A glutamate on one of the target's helices offers its negative charge to the binding site, beside a strand that runs out toward an arginine. The target is a transcriptional regulator with an XRE-family helix-turn-helix domain from Phyllobacterium, and the sequence shown may be just one domain of it. The binder is a nanobody. All structures here are computed, and every effect on binding is a model's judgement of the interface, not a measurement.

Target: MFAPYQLIRAARVALDLRQDELSERAGVSTRAVRQIENGYPVARSTMEQVQGALEEMGVTFVRGGKGYGPGMRLPTSIVARQKFNPC

Starting nanobody: QVQLVESGGGLVQAGGSLRLSCTASGRTDDIYSMAWFRQAPGKERDRVSAISWSSGVTWYHDSVKGRFTISRDNAKNTVYLQMNSLKPEDTAVYYCAAGDVSHPKTEEDADYWGQGTQVTVSS

Co-folded model of the target and the binder:
């Protein structure tokens, strides 16, 4: 039902958010965000708020299936171009 | 597996209201979201509205914003679609869908489907 804590942390980092910025958006304490991201138990309502904030910012969480683990899709506003150093 | 059963469709005059219900049973722990899709004759199946099952975040097609409201009752494994200010353009078969993504945008994002309920809006 809820996304794995590893994907919650990854989504925050991918959106270029600090933990205190996510906690402000979600309406929870920064300690609660840290606890979630390290796999410690939190209240269900706290997890709802944090996951909901990420989803409102455009993250889609995907449950794992046959042959693949859980994943996520980032918002369409994220456009990454890989840069390479000249040799 | 998850089974979805819709109810609440029917015939209504333009400007009227209907409330659709969809109840999920079976392995409902696998559901990340539920959604309503609709398909008018000769058209593709389009997402009308969706709700994240765990967080309660909602999404709407622009053509229904302000008129339709999706809600959930997690204790009953049920999602509702309140449809107000109905227009003839809303005439379609409405499908309940559920799946393993938190924000389903297309029919490929849904794993489970109901059999559909007809909504007909007369002018």
């Amino acid at each position: 039902m809820f996304a794995p804590y590893q994907l919650i942390r990854a989504a925050r980092v991918a959106l270029d958010l600090r933990q205190d910025e996510l906690s402000e958006r979600a309406g929870v304490s920064t300690r609660a965000v840290r606890q979630i991201e390290n796999g410690y138990p939190v209240a269900r309502s706290t997890m709802e708020q944090v996951q909901g904030a990420l989803e409102e910012m455009g993250v889609t969480f995907v449950r794992g299936g046959k042959g693949y683990g859980p994943g996520m899709r980032l918002p369409t506003s994220i456009v990454a171009r890989q840069k390479f150093n000249p040799c | 597996q998850v089974q979805l059963v819709e109810s609440g469709g029917g015939l209504v005059q333009a400007g009227g209201s209907l409330r659709l219900s969809c109840t999920a049973s079976g392995r409902t722990d696998d559901i990340y979201s539920m959604a309503w899709f609709r398909q008018a004759p000769g058209k593709e199946r389009d997402r009308v509205s969706a709700i994240s099952w765990s967080s309660g975040v909602t999404w709407y097609h622009d053509s229904v914003k302000g008129r339709f409201t999706i809600s959930r009752d997690n204790a009953k494994n049920t999602v509702y679609l309140q449809m107000n200010s109905l227009k003839p353009e809303d005439t379609a078969v409405y499908y309940c869908a559920a799946g393993d993504v938190s924000h389903p945008k297309t029919e490929e994002d849904a794993d489970y489907w109901g059999q559909g309920t007809q909504v007909t809006v007369s002018s």

Numbering runs sequentially along each chain, with no antibody scheme. The nanobody's CDR2 loop faces the target's helix around that glutamate, E55. CDR3 lies along the target's T60 to R63 stretch and reaches R73, while CDR1 meets M1 and R63. Every mutation is in the nanobody, and each candidate is compared with the reference, the best design so far.

What does Y32H, in CDR1, do to the starting design?

Result: Computed binding goes down. The nanobody's Y32 rests against the target's M1, F61, V62 and R63, and with histidine the model cannot place the binder reliably. A smaller, more polar ring probably covers this partly hydrophobic patch less well. Tyrosine stays.

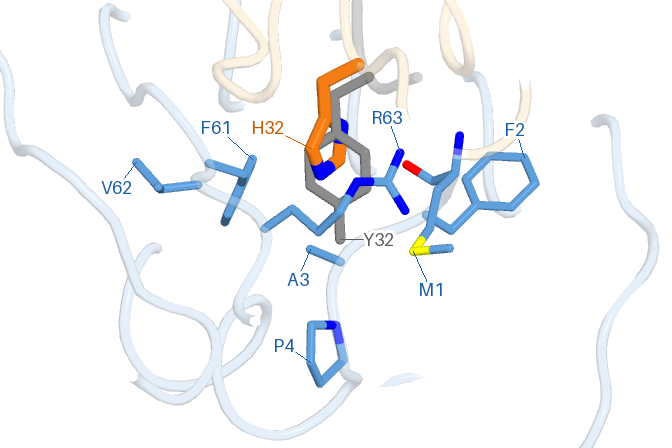
Y32H near the target's M1, F61, V62 and R63, with the old side chain gray, the new one orange and target residues blue. Throughout, dashed lines are the polar contacts of just the one model drawn; the text counts only contacts that most of the models share.

How does D109E, in CDR3, fare?

Result: It scores below the reference. D109 forms a salt bridge with the target's R73, whereas the glutamate version has no dependable docked structure. The charge is the same, so the extra length and flexibility may be what suits this spot poorly.

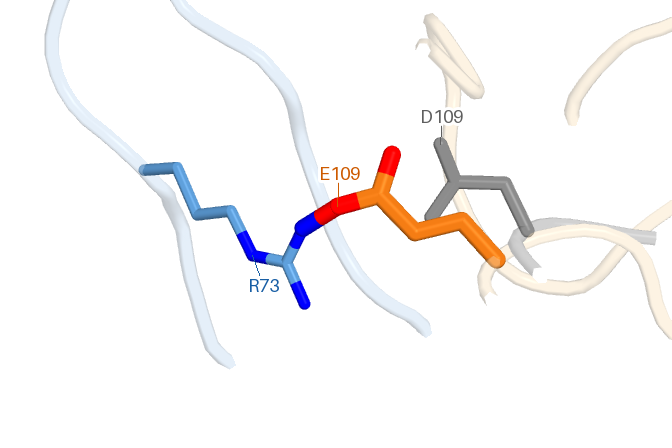
D109E beside the target's R73.

What happens with D100S, also in CDR3?

Result: Predicted affinity is much higher. Both aspartate and serine lie against the target's R63 and share a backbone-to-backbone hydrogen bond with it, so the contacts do not explain the gain. Perhaps a small neutral residue is easier to bury than a carboxylate, even near an arginine. D100S joins the reference.

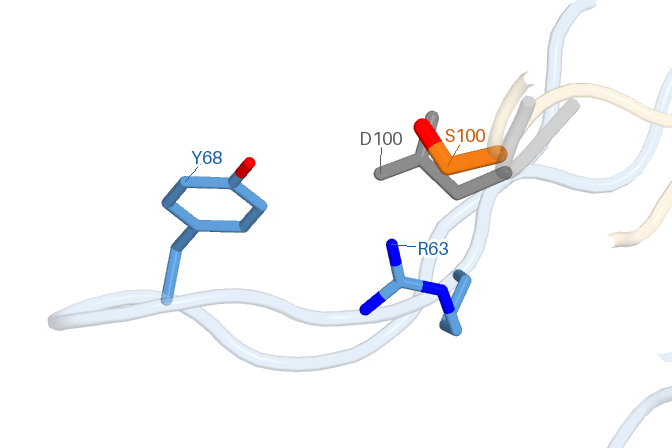
D100S with the target's R63 and Y68.

What comes of combining S100V and S102F in CDR3?

Result: The modelled interaction gets far weaker, and the binder's position becomes uncertain. In the reference, S100 pairs with the target's R63 backbone. S102 lies against F61, bonds to its backbone through both main chain and hydroxyl, and hydrogen-bonds to E55. Larger, nonpolar side chains could crowd this close fit, though neither mutation can be blamed separately.

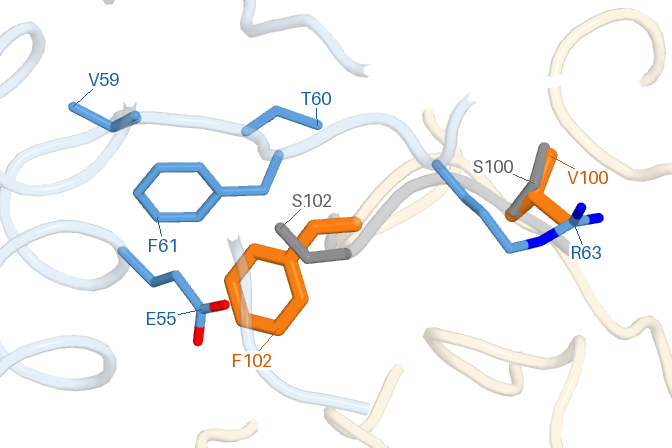
S100V and S102F laid onto the earlier design's pose, near the target's E55, F61 and R63.

How does the interface respond to V57E in CDR2?

Result: Computed binding drops sharply. V57 sits against G52 and E56 on the target's helix, and no convincing complex emerges with glutamate. The likely cause is a negative charge brought close to the target's E55 and E56, in place of a compact nonpolar contact.

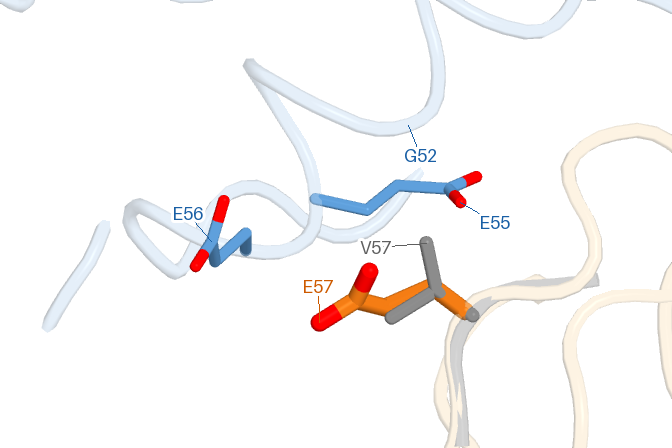
V57E facing the target's G52, E55 and E56.

What about S54D in CDR2 together with S102N in CDR3?

Result: This pair is expected to hurt badly. In the reference, S54 hydrogen-bonds to the backbone of the target's M1 and touches F2, while S102 engages E55 and F61. The candidate has no trustworthy binding arrangement. Both small hydroxyl side chains give way to larger groups with different bonding geometry, and either change could be responsible.

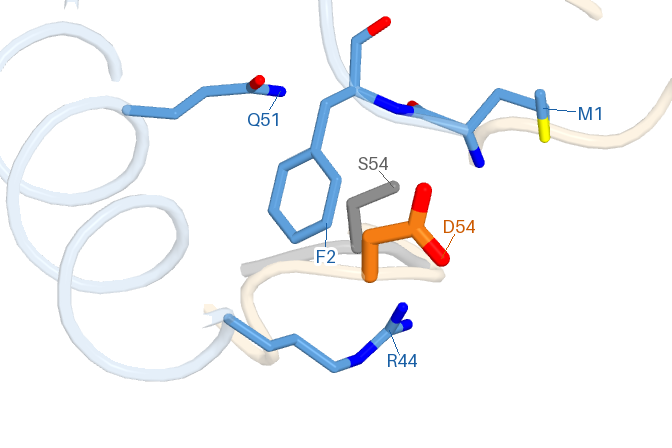
S54D laid onto the earlier design's pose, with the target's M1, F2, R44 and Q51.

Where does W59G, in CDR2, leave the design?

Result: Predicted affinity is lower. W59 leans on the target's E55, but glycine makes no lasting contact with the target. The nanobody's V57 now touches E55, and S102 loses its hydrogen bond to that residue. Removing the ring plausibly leaves this edge of the interface less well supported, so the reference is unchanged.

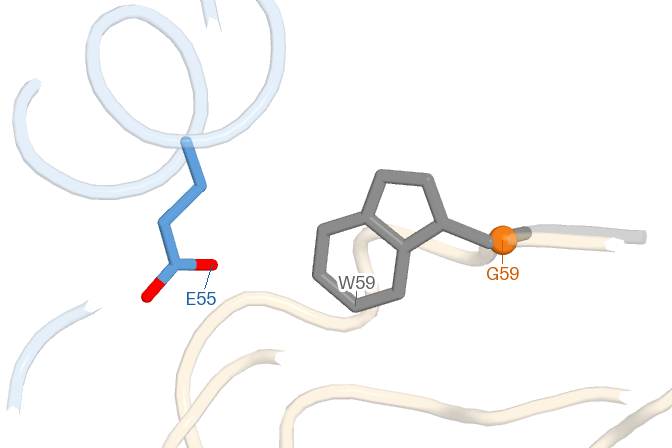
W59G next to the target's E55.

What is the effect of S102A on its own?

Result: The candidate scores far below the reference, and the model no longer settles on a complex. Alanine can still offer its backbone to the target's F61, but it lacks the hydroxyl with which serine reaches the F61 backbone and E55. So large a loss from so small a change suggests that the hydroxyl matters.

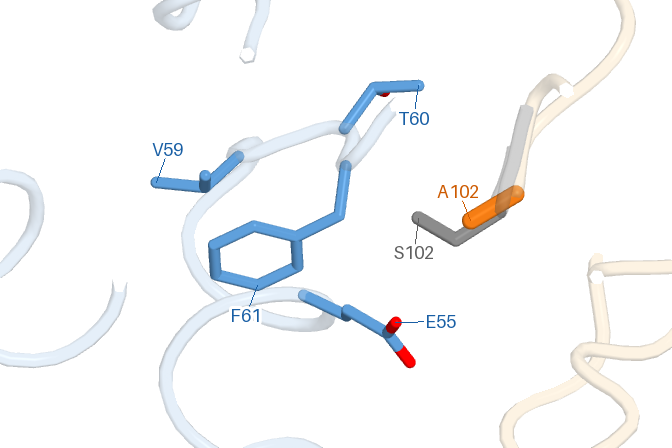
S102A among the target's E55, V59, T60 and F61.

How do V57P in CDR2 and D109N in CDR3 work out together?

Result: The modelled interaction weakens greatly, leaving no reliable pose. V57 had met the target's G52 and E56, and D109 had paired with R73. Proline constrains the backbone and asparagine removes the charge needed for a salt bridge. Either could be costly, and this candidate cannot separate them.

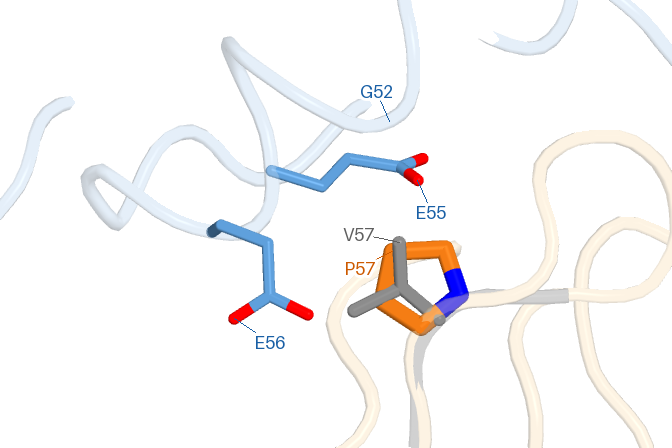
V57P by the target's G52, E55 and E56.

What does the model make of D109F?

Result: Computed binding falls steeply. Phenylalanine cannot reproduce aspartate's salt bridge with the target's R73, and the docking becomes doubtful. Aromatic rings can stack with arginine, but nothing here supports that. Taken with D109E, this points to a preference for a short acidic side chain.

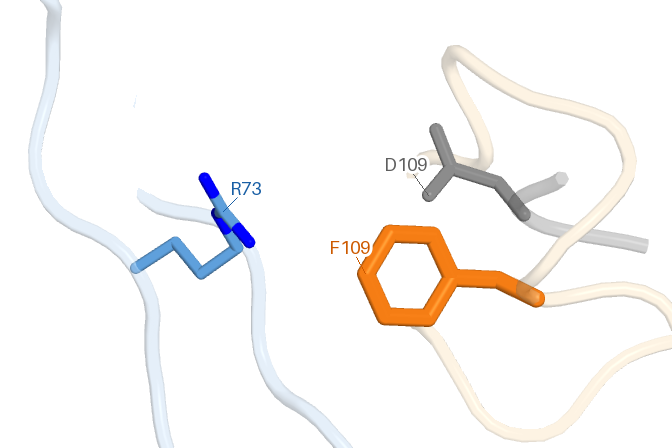
D109F alongside the target's R73.

And S102G, in CDR3?

Result: Predicted affinity is far lower, with no well-defined complex. Glycine gives up the serine hydroxyl that bonds to the target's E55 and F61, and it can loosen the loop as well. This agrees with alanine: being small does not seem to be enough.

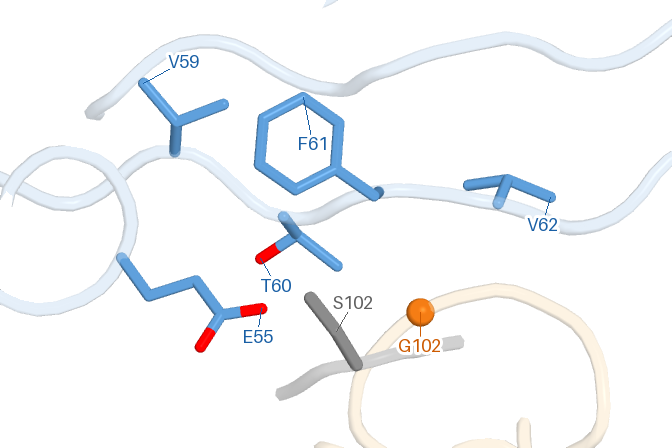
S102G laid onto the earlier design's pose, near the target's E55, T60 and F61.

What changes with S102L at the same position?

Result: Leucine is expected to hurt a great deal. It might seem a natural partner for the target's F61, which serine touches, yet the binder cannot be placed with any assurance. Leucine has no hydroxyl for the F61 backbone and may also be too bulky. Serine remains in the reference.

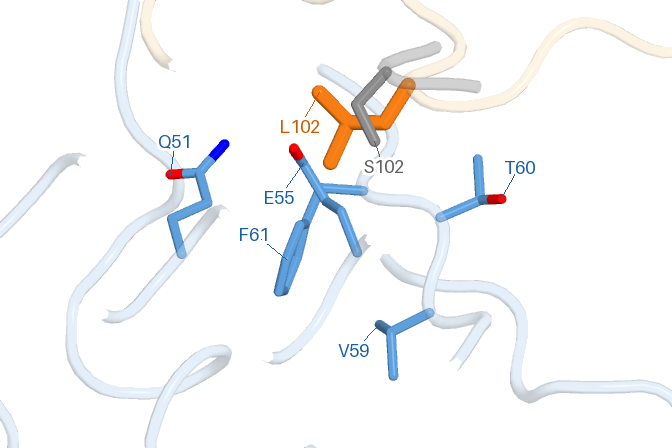
S102L laid onto the earlier design's pose, near the target's Q51, E55 and F61.

What follows from D30Q in CDR1 paired with W59Y in CDR2?

Result: The modelled interaction gets stronger. Q30 keeps the backbone hydrogen bond and side-by-side contact that D30 had with the target's R63. Y59 only grazes E55, where tryptophan made fuller contact, and the hydrogen bond from S102 to E55 disappears. These contacts offer no explanation for the gain, and neither mutation can take the credit alone. They do suggest that the bond to E55 is dispensable. Both mutations are carried forward.

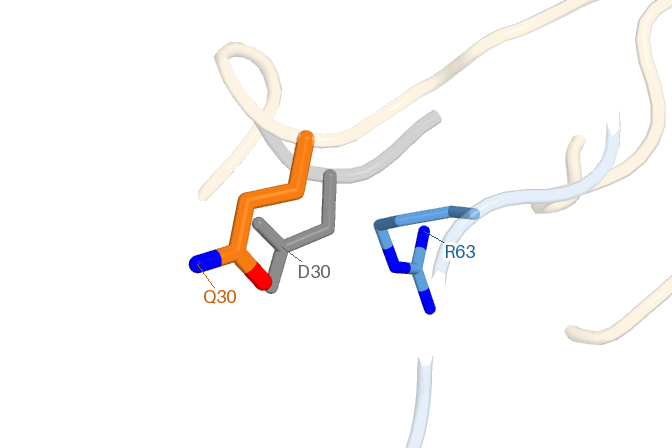
D30Q against the target's R63.

How does S102T, in CDR3, compare with this reference?

Result: Computed binding goes up. Like serine, threonine touches the target's F61 and bonds to its backbone through main chain and hydroxyl, and it also rests against E55. It appears to keep what alanine, glycine and leucine lack while filling a little more space with its methyl group. S102T enters the reference.

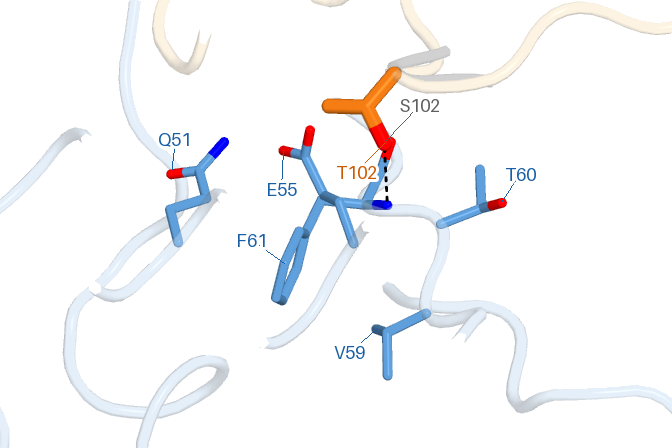
S102T with the target's Q51, E55, T60 and F61.

What do D29M in CDR1 and V57N in CDR2 do in combination?

Result: They score far below the reference, and the modelled placement is unreliable. D29 had only brushed the target's M1, whereas V57 lay against G52, E55 and E56. A polar amide may be a poor substitute for valine on that helix, but the methionine could equally contribute to the loss.

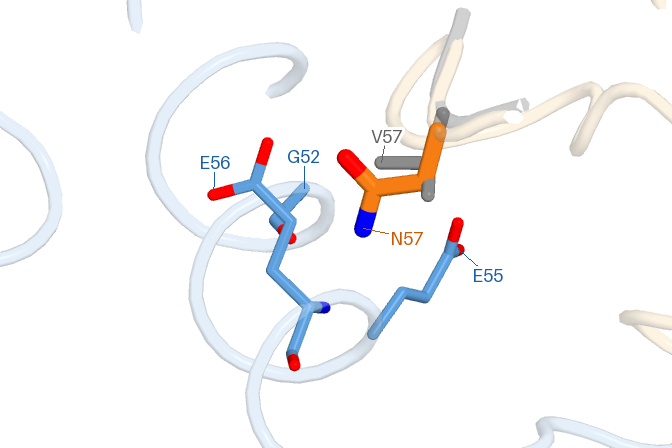
V57N laid onto the earlier design's pose, facing the target's G52, E55 and E56.

What is the outcome of S54N in CDR2 with T102A in CDR3?

Result: Predicted affinity is much lower, and no credible pose remains. S54 had bonded to the target's M1 backbone and touched F2, while T102 engaged E55 and F61. Alanine at 102 was already damaging in an earlier reference, so the missing hydroxyl could account for this. The effect of S54N itself remains unknown.

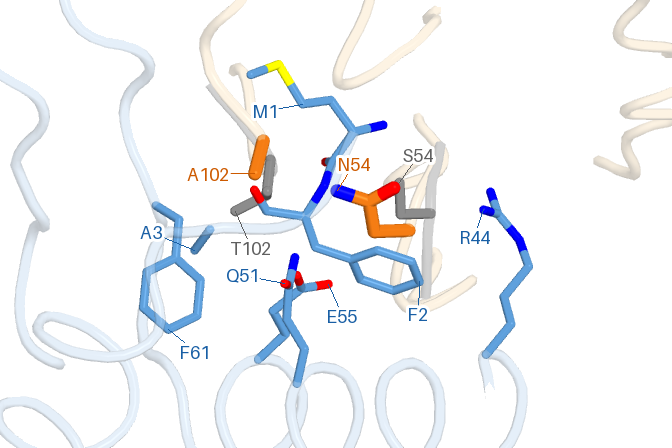
S54N and T102A laid onto the earlier design's pose, near the target's M1, F2, E55 and F61.

The best design overall carries D30Q, W59Y, D100S and S102T. It scores far above the starting nanobody, and its interface is predicted with confidence.

Final nanobody: QVQLVESGGGLVQAGGSLRLSCTASGRTDQIYSMAWFRQAPGKERDRVSAISWSSGVTYYHDSVKGRFTISRDNAKNTVYLQMNSLKPEDTAVYYCAAGSVTHPKTEEDADYWGQGTQVTVSS

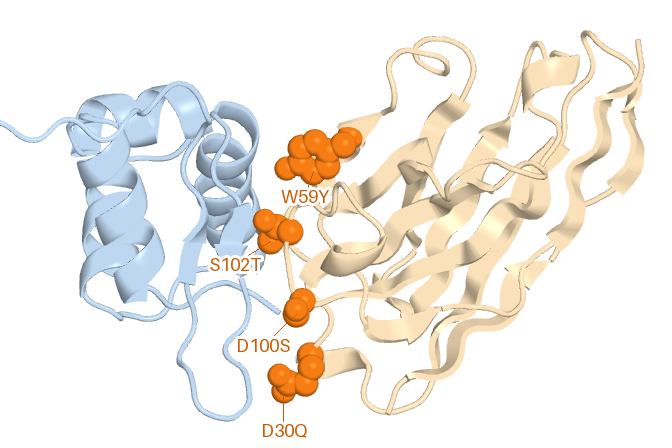
The whole final complex, with the target pale blue, the binder pale orange and the side chains that differ from the start as orange spheres.

The predictions favor a binder whose CDR3 pairs backbone to backbone with the target's F61 and R63. Nanobody position 102 does best with a small hydroxyl side chain that can bond to the F61 backbone, threonine ahead of serine. Position 100 favors serine over aspartate. Around this pairing, the nanobody's Y32 provides a broad aromatic contact with M1 and F61 to R63, and D109 supplies a short acid for R73. The final model also has a salt bridge from the nanobody's D111 to R63, though no candidate tests it.

On the target's helix, the predictions favor compact, nonpolar valine at nanobody position 57. The nanobody's S52 and S55, also untested, hydrogen-bond to E55, and S54 reaches the M1 backbone. Glutamine at 30 and tyrosine at 59 are supported only as a pair.

The changes to avoid, by these predictions, are losing the hydroxyl at 102, placing an acid at 57 beside the target's glutamates, trading Y32 for histidine, stripping position 59 to glycine, and replacing D109 with a longer acid or an aromatic ring.